# Tuning a minibinder against AIM18

The target is mitochondrial Altered inheritance of mitochondria protein 18 (AIM18) from *Lachancea thermotolerans*.

Target sequence: KRNLLTHGLKKKHIPPYKTILALGAGAFISGLFMLQKDSITNDAGPIENSESSVEVDKSVSPFTVVLSPPETLLTTKYTLLGFGPRSVTFLGFKVYALGIYVANEDLPLIPKILNPTYLCKAFLDTDSAKSHSENVGAALKDATKSRVLVGSLIDGGVRFMAKITPIRNTDFNHLKDGLVKSILNHPECQKNQEAVSRGLQELKNAFTRKGSVPKNDDLIIELQANGSLQLSYRSRKQNECMMLGRVDEPLIGKFLFSQYLGGDKPLSPPTRETFAQKVKTLV

Starting binder: MTEEEKEVKERADEITSALDLFKFQKDEGIKFTKEEKKQLKKMKKFIKEHPEYFPKDYDWLDEI

The predicted pose of the binder on its target:
Amino acid sequence: KRNLLTHGLKKKHIPPYKTILALGAGAFISGLFMLQKDSITNDAGPIENSESSVEVDKSVSPFTVVLSPPETLLTTKYTLLGFGPRSVTFLGFKVYALGIYVANEDLPLIPKILNPTYLCKAFLDTDSAKSHSENVGAALKDATKSRVLVGSLIDGGVRFMAKITPIRNTDFNHLKDGLVKSILNHPECQKNQEAVSRGLQELKNAFTRKGSVPKNDDLIIELQANGSLQLSYRSRKQNECMMLGRVDEPLIGKFLFSQYLGGDKPLSPPTRETFAQKVKTLV
Amino acid sequence: MTEEEKEVKERADEITSALDLFKFQKDEGIKFTKEEKKQLKKMKKFIKEHPEYFPKDYDWLDEI
């Protein structure tokens, strides 16, 4: 039953506006009252809401909803879709704040990839009594279906970015080891041992810096359309960004983001929840 | 192994995986928050209740 497509599209007016306020308005007041209205409303544009942010953890800076060059070494503009703490152990010890972003240019791909026909073909138990948005949201929270949907978005060329902000001082080696372990826990690693082994070596080599990573600095992992990863690092105190390295093996990025957003034990359940809720508004 | 024993082992493995990072942070002089100290003390209690899963010595947790 594909009767809900029209309702899903009307919730996609995400950005209210993107304009630059032109200053100098005093000059047009000088005698053209009717034209004043046109001048005020034309081309002056409202200020872009680039200052929107979300508190992920009280101990670190809020996460900016839109990140872009040049403030980061990202290749394009990204919008935050999911966020939450990453916790370790069954006791929920928080180790970093996580943000999952998607490239702004790729946001329209999400409903195109996760369309109702796709969903029905992928899952025989799709509930025809629920809207498409509800079925997508439920699938993104399901242990098995979440991996399928995230994988389909990545295979379709959606660029993801993970921003990892430690809430306590750490170092590059511990961050590297945590990522490697998280990827190795992906259930499909055994079927892909050669590619995973090669890709994990690329990941280890991509950590081209050693030493301390202060609290509130950022490790940024950008997933390209071809599946490669670009790693960079932002020192917040010094306001410096630096490139670390890259991973060409596409399984590494696919498994990493699948472990953040999918499976029965996602690396950050609150991030999966907020991501699912946001994606529901886009499909 | 029983389902209860499997769950205890999983929890022990999670704690073991995290302890190298926590030790590093403590050695760097990091102050854990009140809530984090409470969680670390619960980990210490778990270790004492299940010593068969923790062959390494974690005496540094006594300093928390």
């Amino acid at each position: 039953k594909r009767n809900l497509l029209t309702h899903g599209l009307k919730k996609k007016h995400i950005p209210p506006y993107k304009t630059i306020l032109a200053l100098g308005a005093g000059a047009f007041i000088s005698g053209l009252f009717m034209l004043q209205k046109d001048s005020i409303t034309n081309d002056a544009g409202p200020i872009e809401n680039s200052e929107s942010s979300v508190e992920v953890d009280k101990s670190v800076s809020p996460f900016t909803v839109v990140l872009s060059p040049p403030e980061t070494l990202l290749t394009t503009k990204y919008t935050l879709l999911g966020f939450g703490p990453r916790s370790v152990t069954f006791l929920g010890f928080k180790v970093y704040a996580l943000g999952i972003y998607v490239a702004n240019e790729d946001l329209p791909l999400i409903p195109k990839i996760l369309n109702p026909t796709y969903l029905c073909k992928a899952f025989l138990d799709t509930d025809s009594a629920k809207s498409h948005s509800e079925n997508v949201g439920a699938a993104l929270k399901d242990a098995t279906k979440s991996r399928v949907l995230v994988g389909s978005l990545i295979d379709g060329g959606v660029r993801f970015m993970a921003k990892i902000t430690p809430i306590r001082n750490t170092d590059f080696n511990h961050l590297k080891d945590g990522l490697v372990k998280s990827i190795l826990n992906h259930p499909e690693c055994q079927k892909n041992q050669e590619a995973v082994s090669r890709g994990l070596q690329e990941l280890k080599n991509a950590f081209t810096r050693k030493g301390s990573v202060p609290k509130n600095d950022d490790l940024i992992i950008e997933l390209q359309a071809n599946g490669s990863l670009q790693l960079s690092y932002r020192s917040r105190k010094q306001n410096e960004c630096m490139m670390l390295g890259r991973v060409d093996e596409p399984l590494i990025g696919k498994f990493l983001f699948s472990q953040y957003l999918g499976g029965d034990k996602p690396l950050s359940p609150p991030t999966r929840e907020t991501f699912a809720q946001k994606v529901k508004t886009l499909v | 192994m029983t389902e209860e024993e499997k769950e205890v082992k999983e929890r022990a493995d999670e704690i073991t995986s995290a302890l190298d990072l926590f030790k590093f942070q403590k050695d760097e002089g990091i102050k854990f928050t009140k809530e984090e100290k409470k969680q670390l003390k619960k980990m210490k209690k778990f270790i004492k209740e299940h010593p068969e899963y923790f062959p390494k010595d974690y005496d540094w947790l006594d300093e928390i």

All structures and binding outcomes here are computational predictions, and none has been measured.

## Helix 1 and the loop that follows it

For the binder's S17->I variant, the predicted affinity declines. In the starting design, S17 on helix 1 hydrogen-bonds to target K181. Isoleucine has no hydroxyl for that bond and only grazes target R86. The binder also shifts, losing its E14 and I15 contacts with target T89, so the cost may extend beyond the missing bond.

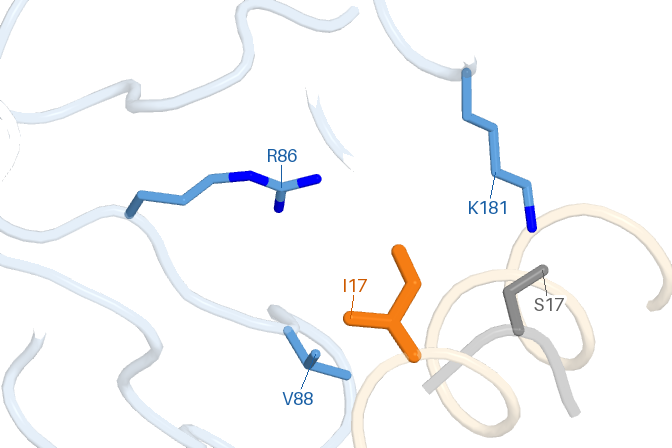
S17->I near target R86, V88 and K181, with the old side chain in gray, the new one in orange and target residues in blue. These views use one predicted model apiece and draw its polar contacts as dashes; the text follows the consensus of the predictions, so the two can differ.

The predicted outcome of F24->Q/M43->I is a large loss of binding. Binder F24 rests against target T170, D171 and H174, while M43 on helix 2 lies against target T89, L91 and F93. The design gives up an aromatic ring at one patch and a flexible side chain at the other. It cannot be placed reliably on the target, and either mutation could be responsible.

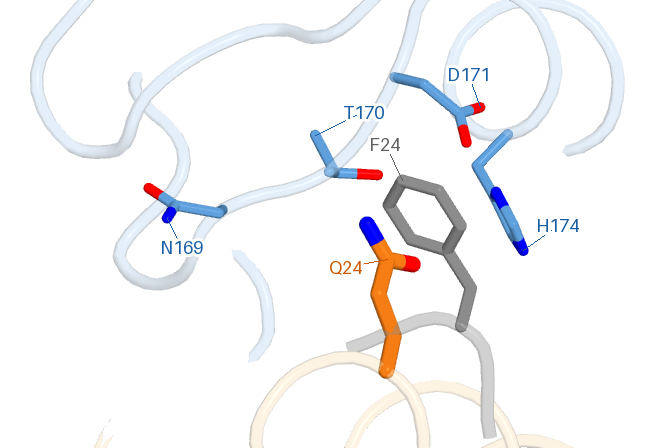
F24->Q beside target N169, T170, D171 and H174.

Following F22->W, the binder is expected to bind more weakly. F22 on helix 1 touches target strand residues V88 and F93, whereas tryptophan keeps only F93. In the binder's loop, I30 loses target R168 and F32 loses target F93, suggesting that the larger ring disturbs its neighbours.

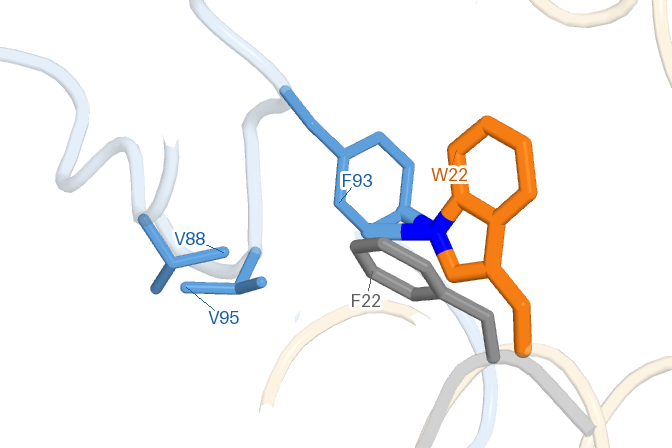
F22->W with target V88, F93 and V95.

Under F32->Q, modelled affinity goes down sharply. This binder loop phenylalanine sits against target F93 and R168, both suitable partners for an aromatic ring. A polar amide probably replaces that surface poorly, though the variant yields no dependable complex to inspect.

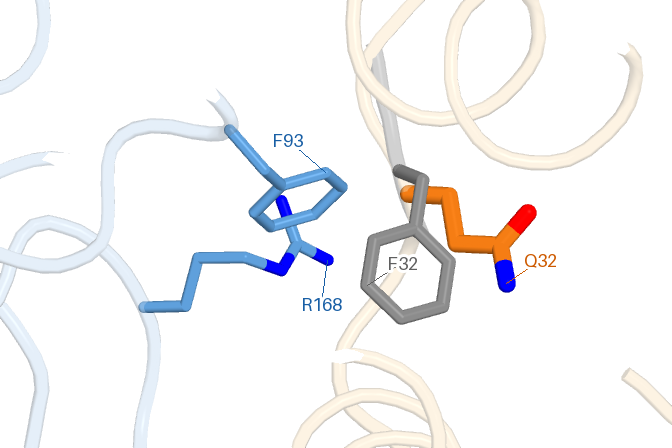
F32->Q overlaid on the starting pose, with target F93 and R168.

For E28->K/I30->V, the computed affinity declines steeply. Binder E28 on helix 1 only brushes target S212, and I30 in the loop contacts target R168 and N169. Reversing a charge in the region of an arginine could hurt, as could shortening the loop side chain, but the variant's position is too uncertain to tell.

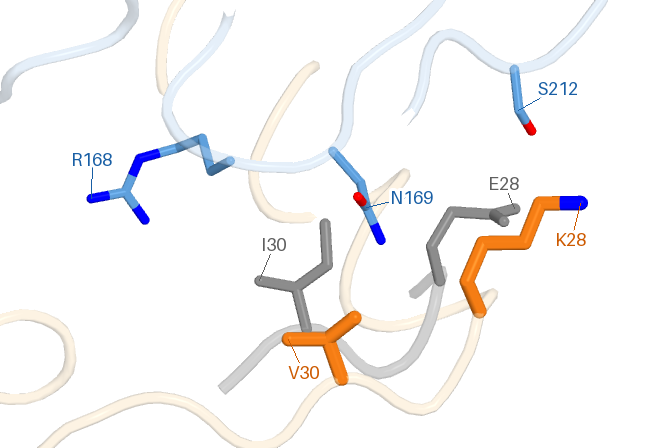
E28->K/I30->V near target R168, N169 and S212.

The outcome of E10->H/E28->W is a large predicted loss of engagement. Binder E10, early in helix 1, forms a salt bridge with target K265 that a mostly neutral histidine is unlikely to preserve. Tryptophan at position 28 removes another negative charge and adds bulk. No trustworthy pose emerges, and the two effects cannot be separated.

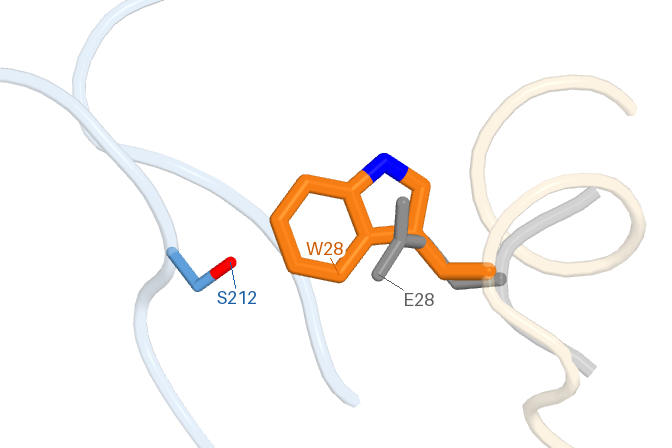
E28->W overlaid on the starting pose, beside target S212.

## Facing the target's V88 to F93 stretch

Following F22->L, the binder is predicted to bind more strongly, and this design replaces the start as the current lead. Leucine keeps target F93 and gives up V88, just as tryptophan does, so that lost contact cannot explain their opposite outcomes. Binder E14 now touches target V88 and trades its hydrogen bond to the target F90 backbone for bonds to the backbone and side chain of T89. A smaller hydrophobic residue at position 22 may let helix 1 settle more comfortably.

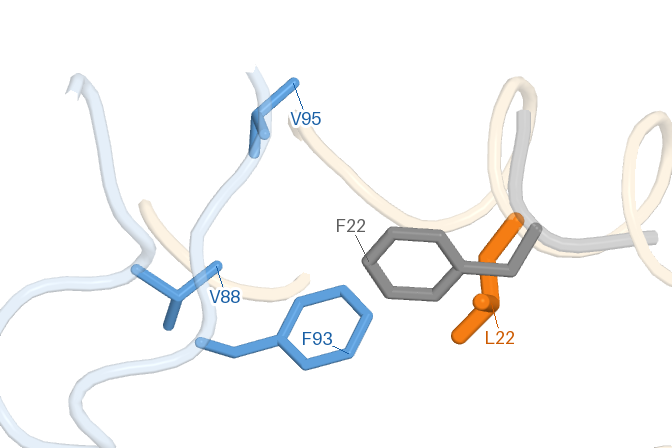
F22->L with target V88, F93 and V95.

Under R11->M/M43->Y, predicted affinity goes up, and both mutations join the current lead. Binder R11 touches only target F90, while methionine reaches T89 as well. Binder M43, by now touching only target L91, gives way to a tyrosine that contacts T89 and L91 and hydrogen-bonds to T89.

The pose moves, bringing binder A18 and L21 onto target F93, although binder F24 leaves target H174. Closer coverage of the target loop from both helices plausibly explains the gain, but neither mutation is tested alone.

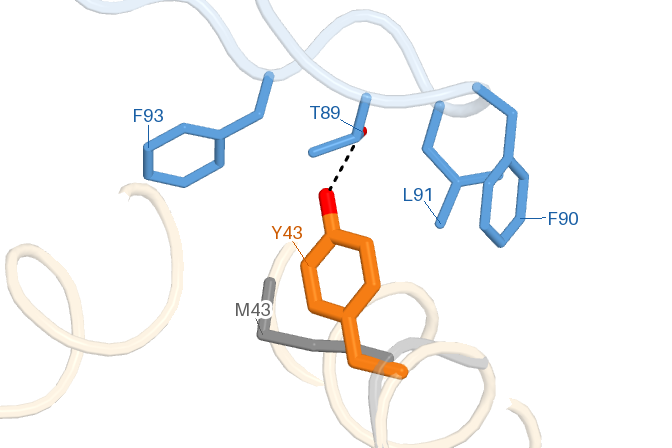
M43->Y with target T89, F90, L91 and F93, the previous binder superimposed on the new pose.

## Around target R168 and N169

For Q25->A/E28->D, the modelled affinity declines greatly. In the current lead, Q25 hydrogen-bonds to target R168, and E28 now lies against target N169 and hydrogen-bonds to it. Alanine cannot make the first bond, and aspartate may be too short for the second. Without a reliable bound structure, both explanations remain tentative.

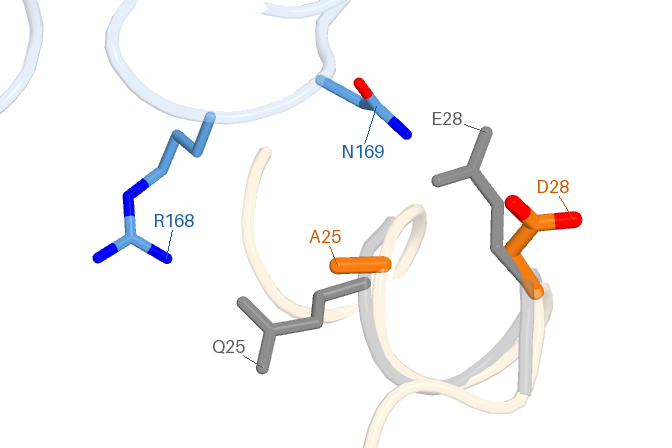
Q25->A/E28->D overlaid on the current lead's pose, with target R168 and N169.

The computed outcome of E28->Q is a large loss of binding. Glutamine retains the hydrogen bond to target N169 but no longer nestles against it, and the binder shifts, with its F24 regaining target H174. Because the two side chains are nearly the same size, the negative charge may be what matters, although E28 shows no salt bridge.

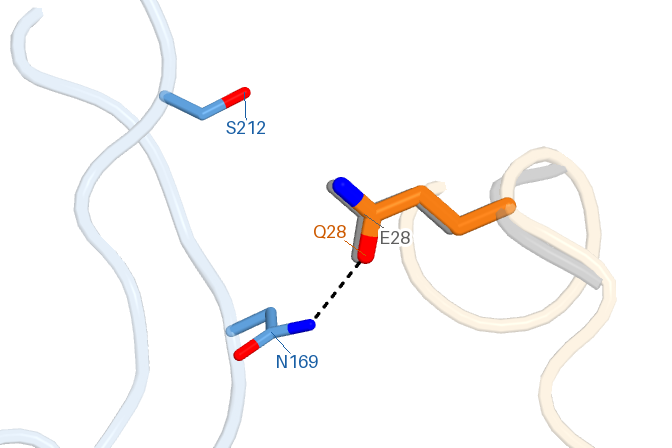
E28->Q with target N169 and S212, the previous binder superimposed on the new pose.

Following Q25->D/E36->D/K37->L/Y58->F, the binder is expected to bind more strongly, and all four mutations are carried forward. Binder D25 turns a hydrogen bond with target R168 into a salt bridge, while D36 on helix 2 preserves the bridge that E36 makes to the same arginine. Binder positions 37 and 58 have no persistent target contact before or after. Flanking the arginine with two carboxylates is an appealing explanation, but no single mutation can be credited.

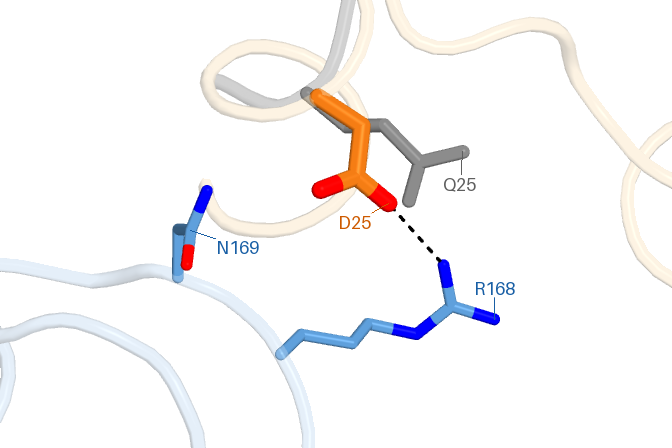
Q25->D beside target R168 and N169.

## The middle of helix 1 and target H174

Under L21->F, computed affinity goes down. Binder L21 fits among target F93, V95, T170 and H174. Phenylalanine keeps all of these and adds target R168, so the contacts alone do not explain the decline. The rigid ring may crowd a space that suits leucine.

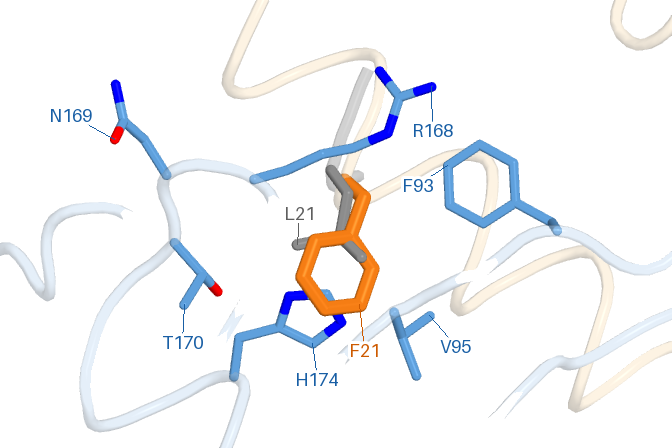
L21->F among target F93, V95, R168, N169, T170 and H174.

For F24->L, the predicted affinity holds about steady, and the current lead keeps F24. The ring spans target T170, D171 and H174, whereas leucine reaches only T170. Those extra contacts apparently add little, and a smaller hydrophobic side chain seems sufficient here.

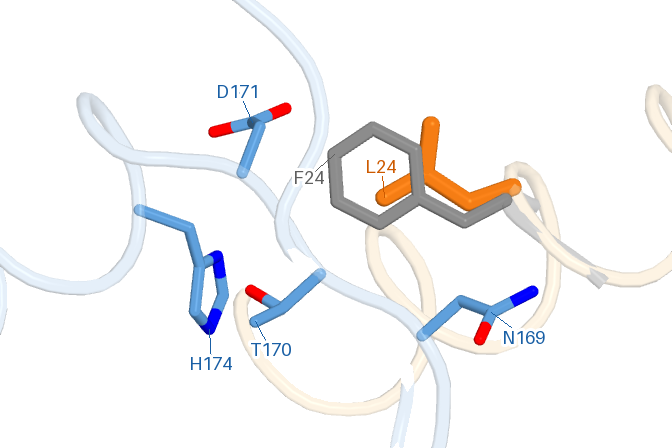
F24->L beside target N169, T170, D171 and H174.

## Across the binder's helical face

The modelled outcome of E14->P/D20->A/D36->E/Y43->A is a large loss of engagement. Binder P14 keeps target V88 but loses the glutamate's packing and hydrogen bond at T89, and proline also tends to disrupt helices. Binder A43 merely skims target L91, giving up the tyrosine's hold on T89, F90 and L91.

Binder position 20 remains marginal to target H174, and position 36 still pairs with target R168. Positions 14 and 43 are therefore the likelier causes, though neither is isolated.

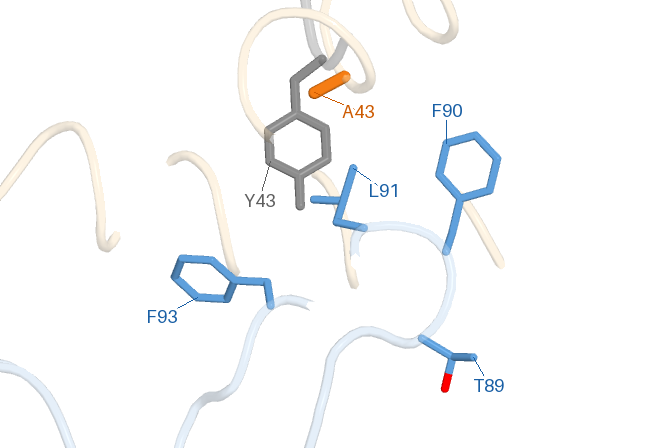
Y43->A with target T89, F90, L91 and F93.

Following D13->N/L22->V/D25->Y/D36->H, the binder is predicted to bind far more weakly. The design removes both carboxylates that pair with target R168, shortens binder L22 where it meets target F93, and neutralizes binder D13, which scarcely reaches target K181. Losing both salt bridges is a plausible cause, but there is no credible pose to check it against, and the other mutations may contribute.

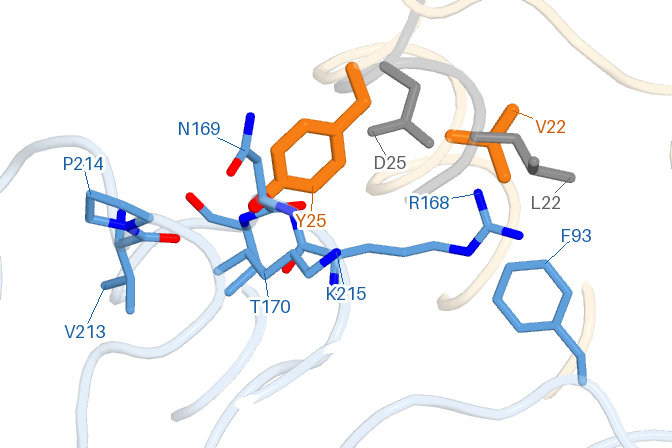
L22->V/D25->Y overlaid on the current lead's pose, with target F93, R168, N169, T170, V213, P214 and K215.

Under L21->T/F24->V/D25->Y/Y43->F, expected affinity goes down sharply. Binder positions 21 and 24 lose hydrophobic bulk facing target T170 and H174, position 25 loses its charge beside target R168, and position 43 loses the hydroxyl that bonds to target T89. The variant's placement is unresolved, and the damage may be cumulative.

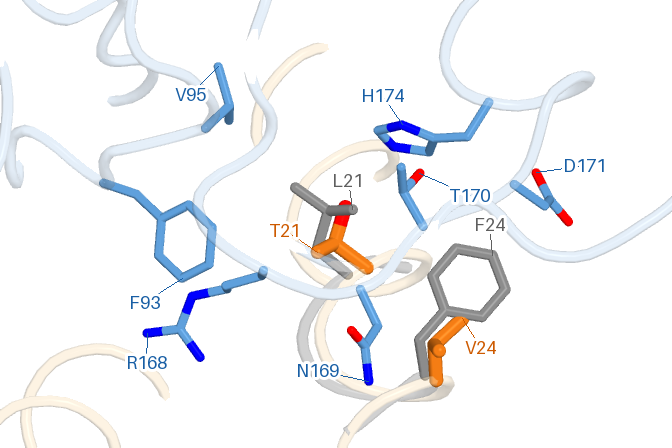
L21->T/F24->V overlaid on the current lead's pose, with target F93, V95, R168, N169, T170, D171 and H174.

For A18->S, the predicted affinity declines steeply. Both alanine and serine at this helix 1 position touch target F93, but the backbone of neighbouring binder S17 loses its hydrogen bond to target H174. That modest change hardly accounts for so large a drop. A hydroxyl may be costly to bury against the aromatic ring, and serine also favors helices less than alanine does.

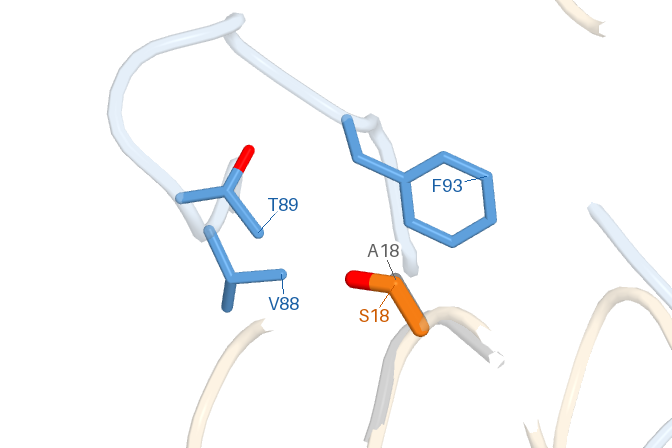
A18->S near target V88, T89 and F93.

## The whole interface

The best design carries R11->M/F22->L/Q25->D/E36->D/K37->L/M43->Y/Y58->F. Its predicted binding is far better than that of the start, and its interface is modelled with confidence.

Final binder: MTEEEKEVKEMADEITSALDLLKFDKDEGIKFTKEDLKQLKKYKKFIKEHPEYFPKDFDWLDEI

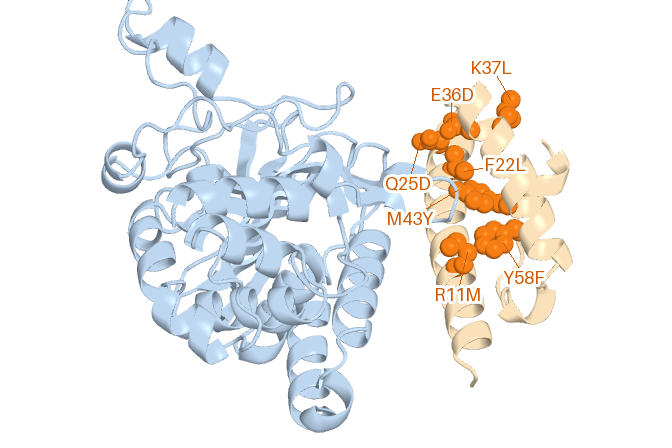
The final complex, with the target in pale blue, the binder in pale orange and side chains that differ from the start as orange spheres.

The predictions favor compact hydrophobic side chains against target F93: alanine at binder position 18 and leucines at 21 and 22. Binder position 24 accepts phenylalanine or leucine. Around the target's T89 to L91 loop, they favor packing combined with hydrogen bonds, supplied by binder M11, E14 and Y43 with support from I15, Q39, K42 and F46.

Among polar contacts, they favor acidic residues at binder positions 25 and 36 for target R168, glutamate at 28 for target N169, and serine at 17, which ends up bonded to target H174. Binder E10 keeps its salt bridge to target K265, though its value is never tested alone.

The changes to avoid, by these predictions, are aromatic rings at binder positions 21 and 22, isoleucine at 17, serine at 18, and glutamine at 28 or 32. Combinations that strip the acids from around target R168 or loosen the hold on target T89 are also disfavored.